# A minibinder at the phenylalanine loop of a DUF2147 protein

A phenylalanine sits in a short loop between two strands of the target, a DUF2147 domain-containing protein from an unclassified Sphingomonas. Hydrophobic side chains line the strands beside it, with polar and positively charged residues nearby. The binder is a helical minibinder of 68 residues. Every structure and outcome described here comes from computation, and none has been measured at the bench.

Target sequence: MSTGISSTTSRVTMFSLLASALLTASIAANAATAEDAILGQWRSQERGGITAFHRCGSAICGQVVDGASLRANPDLRDVKNSDKTLRSRKVKGLVVLQNFKGGPHEWKGGPLYDPDRGMGVESGTIKMIDRNTLKVTGCFARFICQSEVMTRIR

Starting binder: DDEEIQSLFFELFFAGGKGVEEALSKLSPKQLKRLEKYIRRILNDNDDFDDRTRRKIERILRLVERRQ

Predicted structure:
């Protein structure tokens, strides 16, 4: 009669340990979601241009989706580029931010290119200020930099 | 925080000579003093500029100094 009670107690103990493991898995899933937060479309607060961030290998890249010049001319070409062989390429879809590594709140990389000037800089930083706000900084040299604030679209 | 002056100098650095003069004419005395300090920091903290780049920065500094 006493042996049946001991088996029941052992089963309850094992079940309790498994429940604890499931709770830890939930915390890990939330952290992984935070690391992907930069992906998607973002609008420049000052200029209204839209950039899509995507994975490019182990890095983050950004490409032109839209902007005031593109709304005026959807076929806009990279006509200001100092390299004459690149001037016929479309601005829409152009990768303008390359090889940003790090995260989940700060990435460093480059080059950065501005088709409105036809010029770029070799390095920059992207900072996630909050889930809906990025600050993108491009530098020609230490302290020769410019920043742009972007807000999430979707 | 020097973000306003940083952005201003970045625009001056990529502007033509007439663009620099025009932009400087619009600055207050306080902005000119802050800009001068910032340009001196650039020159002090970057020792690997080529000669053309360094001369461009030094010319902007001289224009800022003359307006004070």
């Amino acid at each position: 009669m006493s042996t049946g009670i001991s088996s029941t107690t052992s089963r309850v103990t094992m079940f309790s340990l498994l429940a604890s493991a499931l709770l830890t898995a939930s915390i890990a899933a939330n952290a992984a979601t935070a690391e992907d937060a930069i992906l998607g479309q973002w609008r420049s607060q000052e200029r209204g241009g839209i950039t899509a961030f995507h994975r490019c290998g182990s890095a983050i890249c950004g490409q032109v989706v839209d902007g005031a010049s593109l709304r005026a001319n959807p076929d806009l070409r990279d006509v200001k580029n100092s390299d004459k062989t690149l001037r016929s390429r479309k601005v829409k879809g152009l990768v303008v931010l390359q090889n940003f590594k790090g995260g989940p709140h700060e990435w460093k990389g480059g080059p950065l290119y501005d088709p409105d000037r036809g010029m770029g800089v070799e390095s920059g930083t992207i900072k996630m200020i909050d889930r809906n706000t990025l600050k993108v900084t491009g530098c020609f040299a230490r302290f020769i930099c410019q920043s742009e604030v972007m807000t999430r679209i979707r | 925080d020097d973000e306003e002056i940083q952005s201003l100098f970045f625009e001056l650095f990529f502007a033509g000579g007439k663009g620099v003069e025009e932009a400087l004419s619009k600055l207050s005395p306080k902005q000119l003093k802050r800009l001068e300090k910032y340009i001196r920091r650039i020159l002090n903290d970057n020792d690997d500029f080529d000669d053309r780049t360094r001369r461009k920065i030094e010319r902007i500094l001289r224009l800022v100094e003359r307006r004070q």

That loop residue is the target's Phe143, which meets helix 3 of the starting binder. Helix 1 lays Phe9, Phe10, Phe13 and Phe14 across the neighbouring strands. Throughout, residues numbered above 100 belong to the target and the rest to the binder. Each variant is built on the current lead, initially the starting design, and compared with it.

## Variant 1: p.Phe10Leu and p.Arg41Tyr

With p.Phe10Leu and p.Arg41Tyr, the binder is predicted to bind much more weakly. In the lead, Phe10 of helix 1 rests against the target's Val121, Ile144, Cys145 and Gln146, while Arg41 of helix 3 lies against Phe143. The variant cannot be placed reliably on the target, and either change could be responsible. Both are dropped.

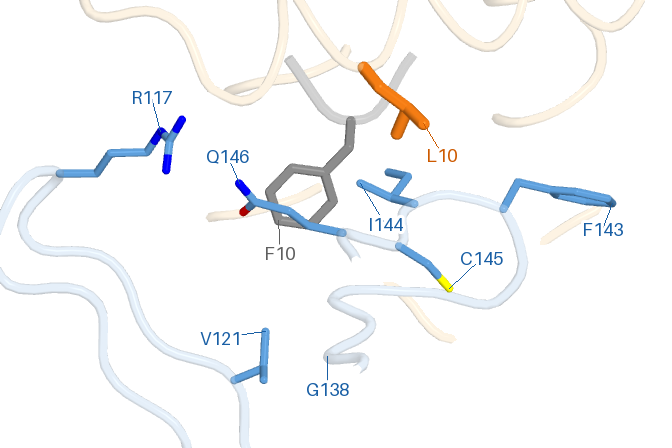
The p.Phe10Leu change, with the old side chain gray, the new one orange and target residues, including Val121, Ile144 and Gln146, blue. The close-ups each come from a single predicted structure, whose polar contacts are dashed; some don't hold up in repeat predictions, and the text doesn't count them.

## Variant 2: p.Phe13Met

The change p.Phe13Met lowers predicted affinity. The ring of Phe13, in helix 1, covers the target's Phe140 and Ile144. Methionine is hydrophobic too, but its flexible chain may fit less well in this setting, and no dependable binding mode emerges. Phe13 stays.

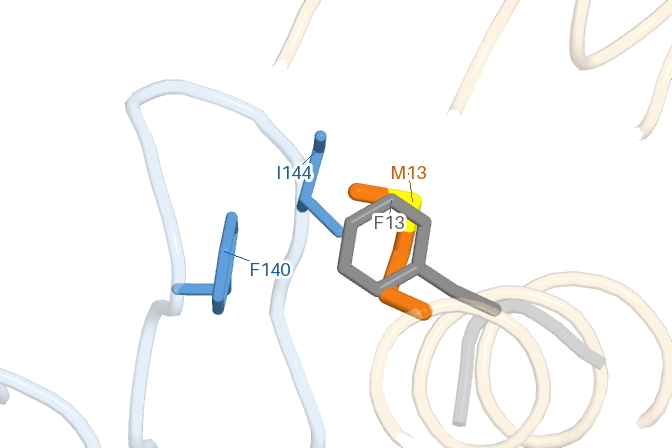
The p.Phe13Met change beside the target's Phe140 and Ile144.

## Variant 3: p.Phe10Val and p.Asp45Val

Combining p.Phe10Val with p.Asp45Val has a strongly negative predicted effect. Valine is probably too short to span the surface under Phe10, and the second change replaces a helix 3 aspartate that touches the target's Phe143. The modelled complex is uncertain and the two effects cannot be separated. Neither change is kept.

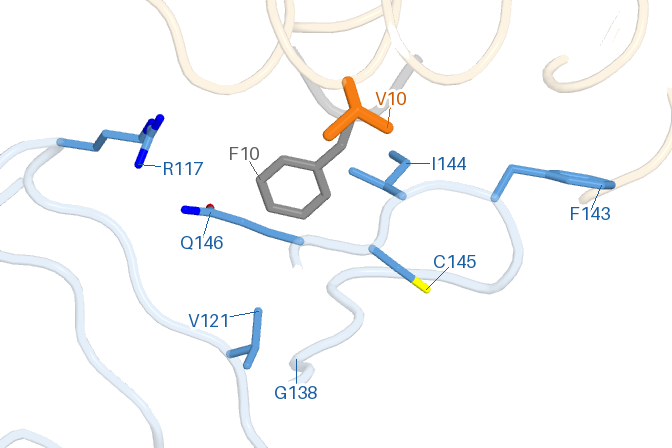
The p.Phe10Val change with the target's Val121, Ile144, Cys145 and Gln146.

## Variant 4: p.Phe13Tyr

The p.Phe13Tyr variant is expected to be a weaker binder. Tyrosine keeps the ring but adds a hydroxyl, which may lack room or a hydrogen-bond partner near the target's Phe140 and Ile144. No reliable placement is available to check this, and the lead stands.

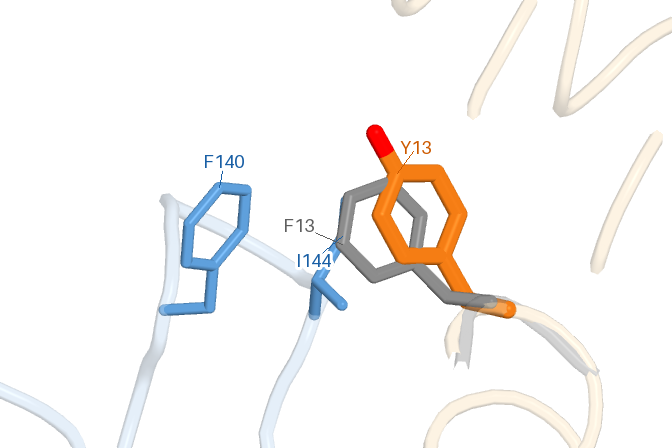
The p.Phe13Tyr change next to the target's Phe140 and Ile144.

## Variant 5: p.Glu11Asn

With p.Glu11Asn, the binder is predicted to bind more tightly. Glu11, in helix 1, forms a salt bridge with the target's Arg117 and a hydrogen bond with Gln146. The shorter, neutral asparagine hydrogen-bonds to both.

The surroundings also adjust. Phe10 now reaches Arg117 and the binder's Asn46 meets Phe143, while Tyr38 and Arg41 give up their packing against Phe143 and Ile42 leaves Ile144. The shorter side chain may let helix 1 seat itself better, outweighing the lost charge pair. This variant becomes the current lead.

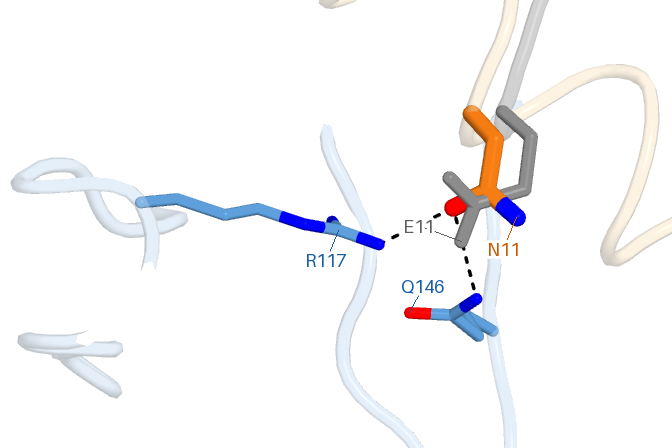
The p.Glu11Asn change with the target's Arg117 and Gln146.

## Variant 6: p.Phe13Met

Applied to the Asn11 lead, p.Phe13Met gives a much lower predicted affinity. The ring it removes still lies against the target's Phe140 and Ile144, and once more the variant finds no trustworthy position. Asn11 evidently does not compensate, and the change is set aside.

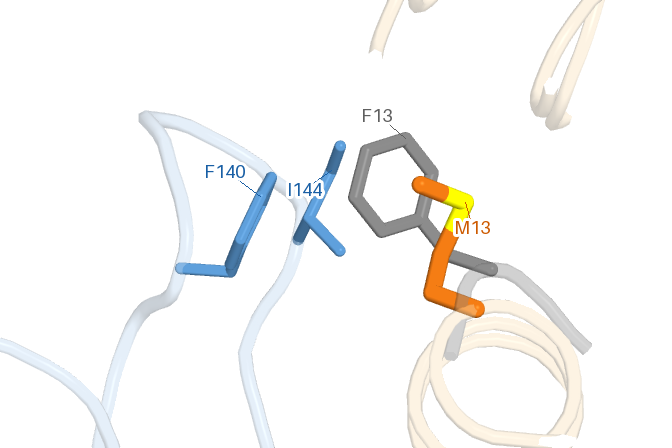
The p.Phe13Met change near the target's Phe140 and Ile144.

## Variant 7: p.Ile42Thr

Predicted affinity is essentially unchanged by p.Ile42Thr. In this lead, Ile42 of helix 3 only grazes the target's Phe143, and the smaller, more polar threonine makes no lasting contact. There appears to be little to lose here, and the lead retains isoleucine.

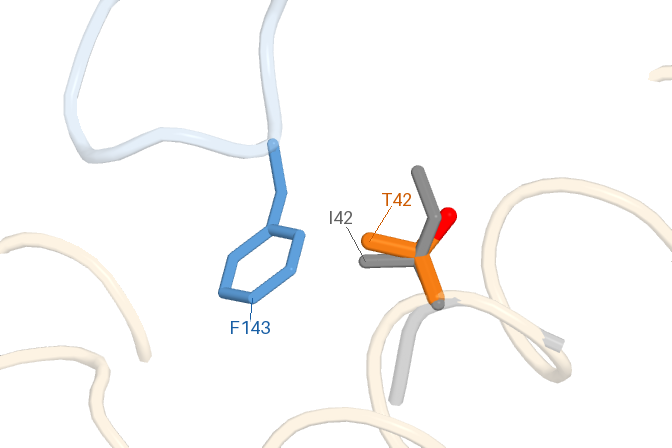
The p.Ile42Thr change and the target's Phe143.

## Variant 8: p.Phe10Trp and p.Phe14Leu

The variant carrying p.Phe10Trp and p.Phe14Leu is expected to be a far weaker binder. Phe10 fits among the target's Arg117, Val121 and the Ile144 to Gln146 stretch, while Phe14, a helical turn along, covers Met119, Val121 and Phe140. Tryptophan may crowd the first site and leucine underfill the second, but with the complex poorly defined, neither can be singled out. Both are discarded.

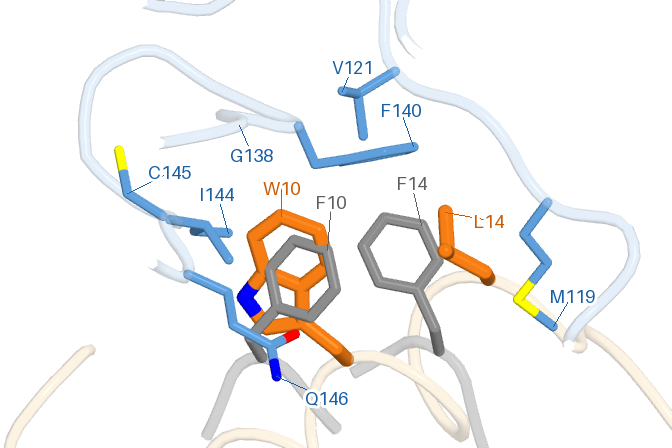
The p.Phe10Trp and p.Phe14Leu changes with the target's Met119, Val121, Phe140, Ile144 and Gln146.

## Variant 9: p.Phe13Ile

For p.Phe13Ile, the predicted effect is negative. Isoleucine keeps the contact with the target's Phe140 but, unlike the ring, does not reach Ile144. Elsewhere, Ile42 settles against Phe143 and Ile144, Phe49 touches Ile144, and Gln6 loses Cys145. These gains apparently do not repay the poorer fit along helix 1, and the lead is unchanged.

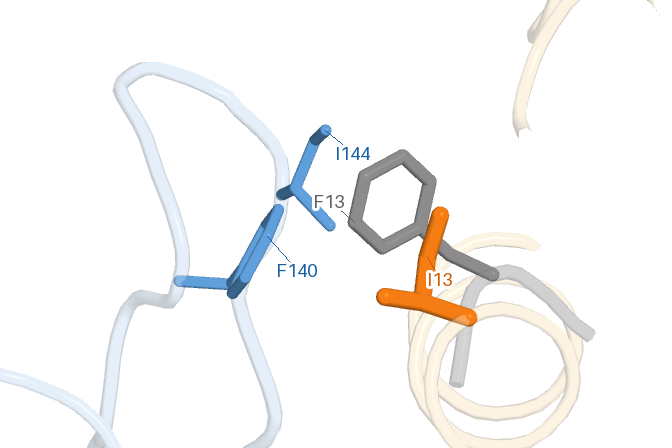
The p.Phe13Ile change alongside the target's Phe140 and Ile144.

## Variant 10: p.Gln6Thr

The p.Gln6Thr variant is predicted to bind more weakly. Both residues touch the target's Cys145 from early in helix 1, so the contacts do not explain the result. Threonine's shorter reach or lower helix propensity could contribute. Gln6 is retained.

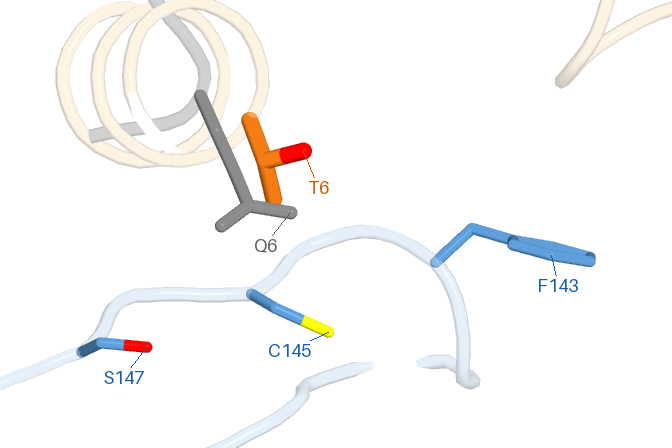
The p.Gln6Thr change with the target's Phe143, Cys145 and Ser147.

## Variant 11: p.Phe13Met and p.Phe14Leu

Predicted affinity is far lower with p.Phe13Met and p.Phe14Leu together. They remove adjacent rings that share the target's Phe140 and between them cover Met119, Val121 and Ile144, and no convincing complex results. Met13 alone already causes a large predicted loss in this lead, so the part played by Leu14 is unknown. The pair is dropped.

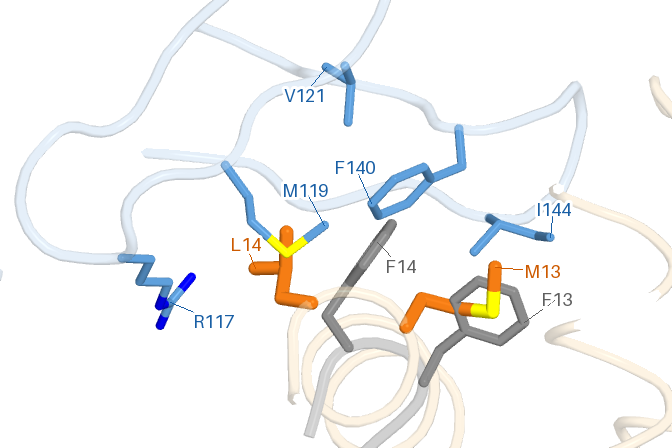
The p.Phe13Met and p.Phe14Leu changes with the target's Met119, Val121, Phe140 and Ile144.

## Variant 12: p.Phe10Thr

On its own, p.Phe10Thr has a large negative predicted effect. A small, polar side chain replaces the ring that bridges from the target's Arg117 and Val121 to Ile144, Cys145 and Gln146. The binder's position becomes uncertain, suggesting that this ring anchors helix 1. The lead keeps it.

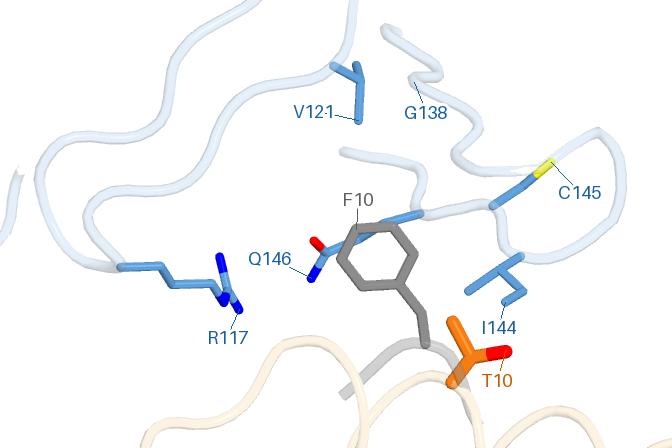
The p.Phe10Thr change among the target's Arg117, Val121, Ile144, Cys145 and Gln146.

## Variant 13: p.Gln6Leu

A much weaker binder is expected from p.Gln6Leu. Gln6 lies against the target's Cys145, whereas the leucine variant has no dependable placement. Leucine suits helices, so helix propensity cannot account for both substitutions at this position. What leucine and threonine both lack is a long side chain ending in an amide, which may suit the target's strand here. Glutamine stays.

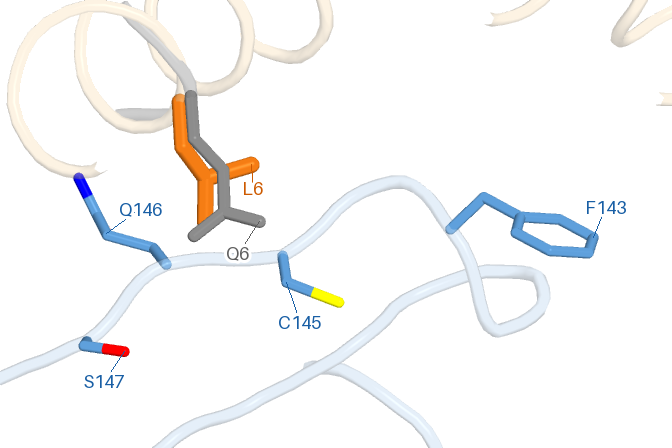
The p.Gln6Leu variant laid onto the earlier design's pose, near the target's Phe143, Cys145, Gln146 and Ser147.

## Variant 14: p.Glu3Trp

With p.Glu3Trp, the design is predicted to bind far more weakly. Glu3, at the start of helix 1, forms a salt bridge with the target's Lys135 and a hydrogen bond with Ser147. Bulky, uncharged tryptophan cannot replace the carboxylate, which may be why the modelled binder no longer settles. The change is not kept.

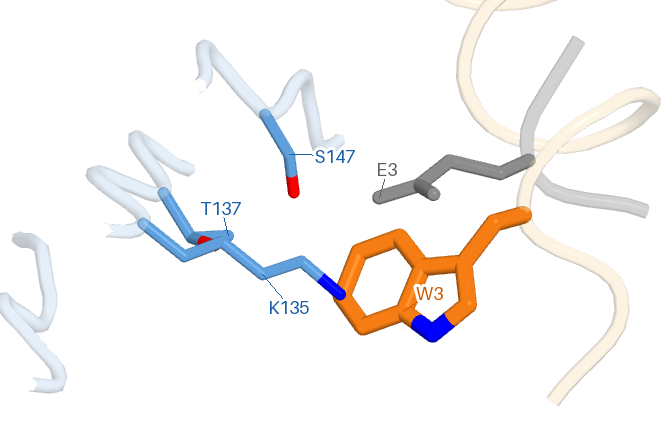
The p.Glu3Trp change with the target's Lys135, Thr137 and Ser147.

## Variant 15: p.Phe9Leu and p.Phe13Met

Together, p.Phe9Leu and p.Phe13Met raise predicted affinity. Leu9 preserves the contact that Phe9 makes with the target's Ile144, while Met13 keeps Phe140 and lets go of Ile144. Phe10 gains Phe140. Gln6 trades its packing against Cys145 for a hydrogen bond to that residue's backbone and a contact with Phe143.

Met13 alone is predicted to weaken this same lead greatly, so its effect depends on position 9, one helical turn away. Slimming both side chains may let the helix nestle differently against the strands. Leu9 is not tested alone, so the gain belongs to the pair, which passes into the new current lead.

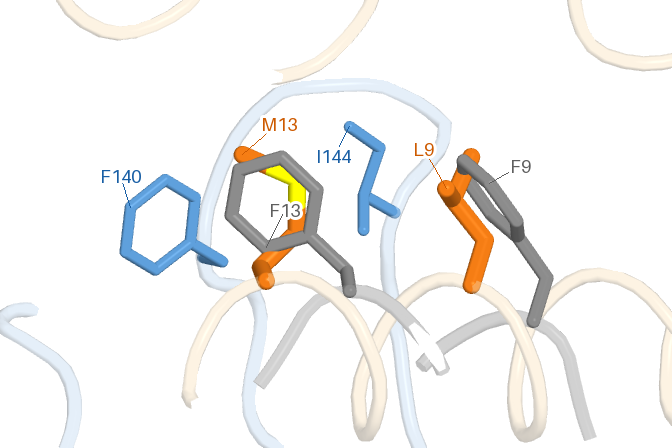
The p.Phe9Leu and p.Phe13Met changes beside the target's Phe140 and Ile144.

## Variant 16: p.Phe10Leu

The single change p.Phe10Leu sharply lowers predicted affinity. Phe10 now touches the target's Cys139 and Phe140 as well as Arg117, Val121, Ile144, Cys145 and Gln146. With leucine, no reliable complex is modelled. Hydrophobicity alone seems insufficient, and the breadth of the flat ring probably matters. Phe10 remains.

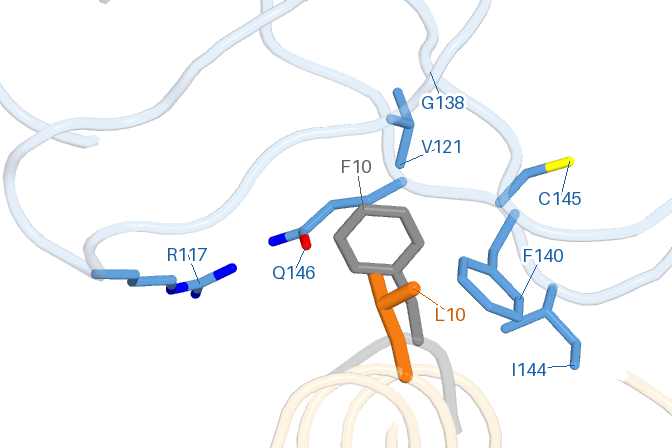
The p.Phe10Leu change among the target's Arg117, Val121, Phe140, Ile144 and Gln146.

## Variant 17: p.Asn46Val

The p.Asn46Val variant is expected to be a stronger binder. Asn46, in the loop after helix 3, lies against the target's Phe143, and valine does the same. With the partner unchanged, the likely explanation is that a nonpolar side chain suits an aromatic face better than an amide that must shed water. The change is carried forward.

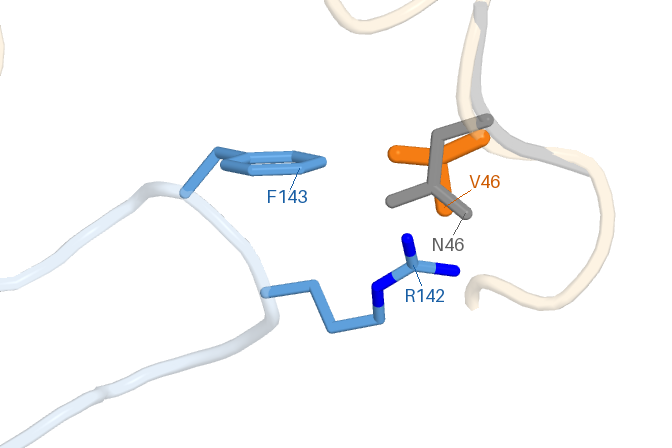
The p.Asn46Val change with the target's Arg142 and Phe143.

## The resulting design

The best design overall combines p.Phe9Leu, p.Glu11Asn, p.Phe13Met and p.Asn46Val. It is predicted to bind much more tightly than the starting binder, and its interface is modelled with confidence.

Final binder: DDEEIQSLLFNLMFAGGKGVEEALSKLSPKQLKRLEKYIRRILNDVDDFDDRTRRKIERILRLVERRQ

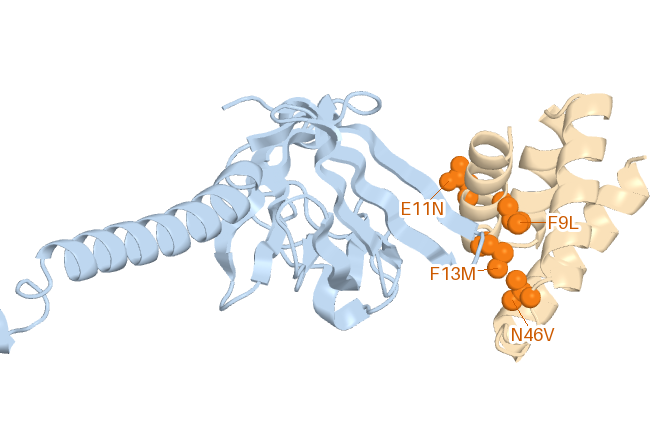
The whole final complex, with the target pale blue, the binder pale orange and side chains that differ from the start as orange spheres.

## What this target asks of a binder

The predictions favor a hydrophobic face on helix 1, centred on phenylalanine at position 10. Every variant that replaces it, whether with a smaller or a larger residue, has much lower predicted affinity. Phe14 extends this face over the target's Met119 and Phe140, and is worth preserving, although it is never changed alone. At positions 9 and 13, leucine and methionine are favored as a pair, facing Ile144 and Phe140. While Phe9 remains, methionine, tyrosine and isoleucine at 13 are all best avoided.

Around that face, the predictions favor specific polar partners: glutamate at 3 for the target's Lys135, glutamine at 6 for the Cys145 backbone, and asparagine at 11 for Arg117 and Gln146. Ser7 also hydrogen-bonds to Gln146. Tryptophan at 3 and threonine or leucine at 6 are disfavored, while the salt bridge at 11 appears dispensable.

At the target's Phe143, the predictions favor a small nonpolar valine at position 46, whereas position 42 tolerates threonine in the one lead where it is tried. Tyr38 hydrogen-bonds to the Phe143 backbone and Asp48 pairs with Arg142, modelled contacts that no variant tests directly.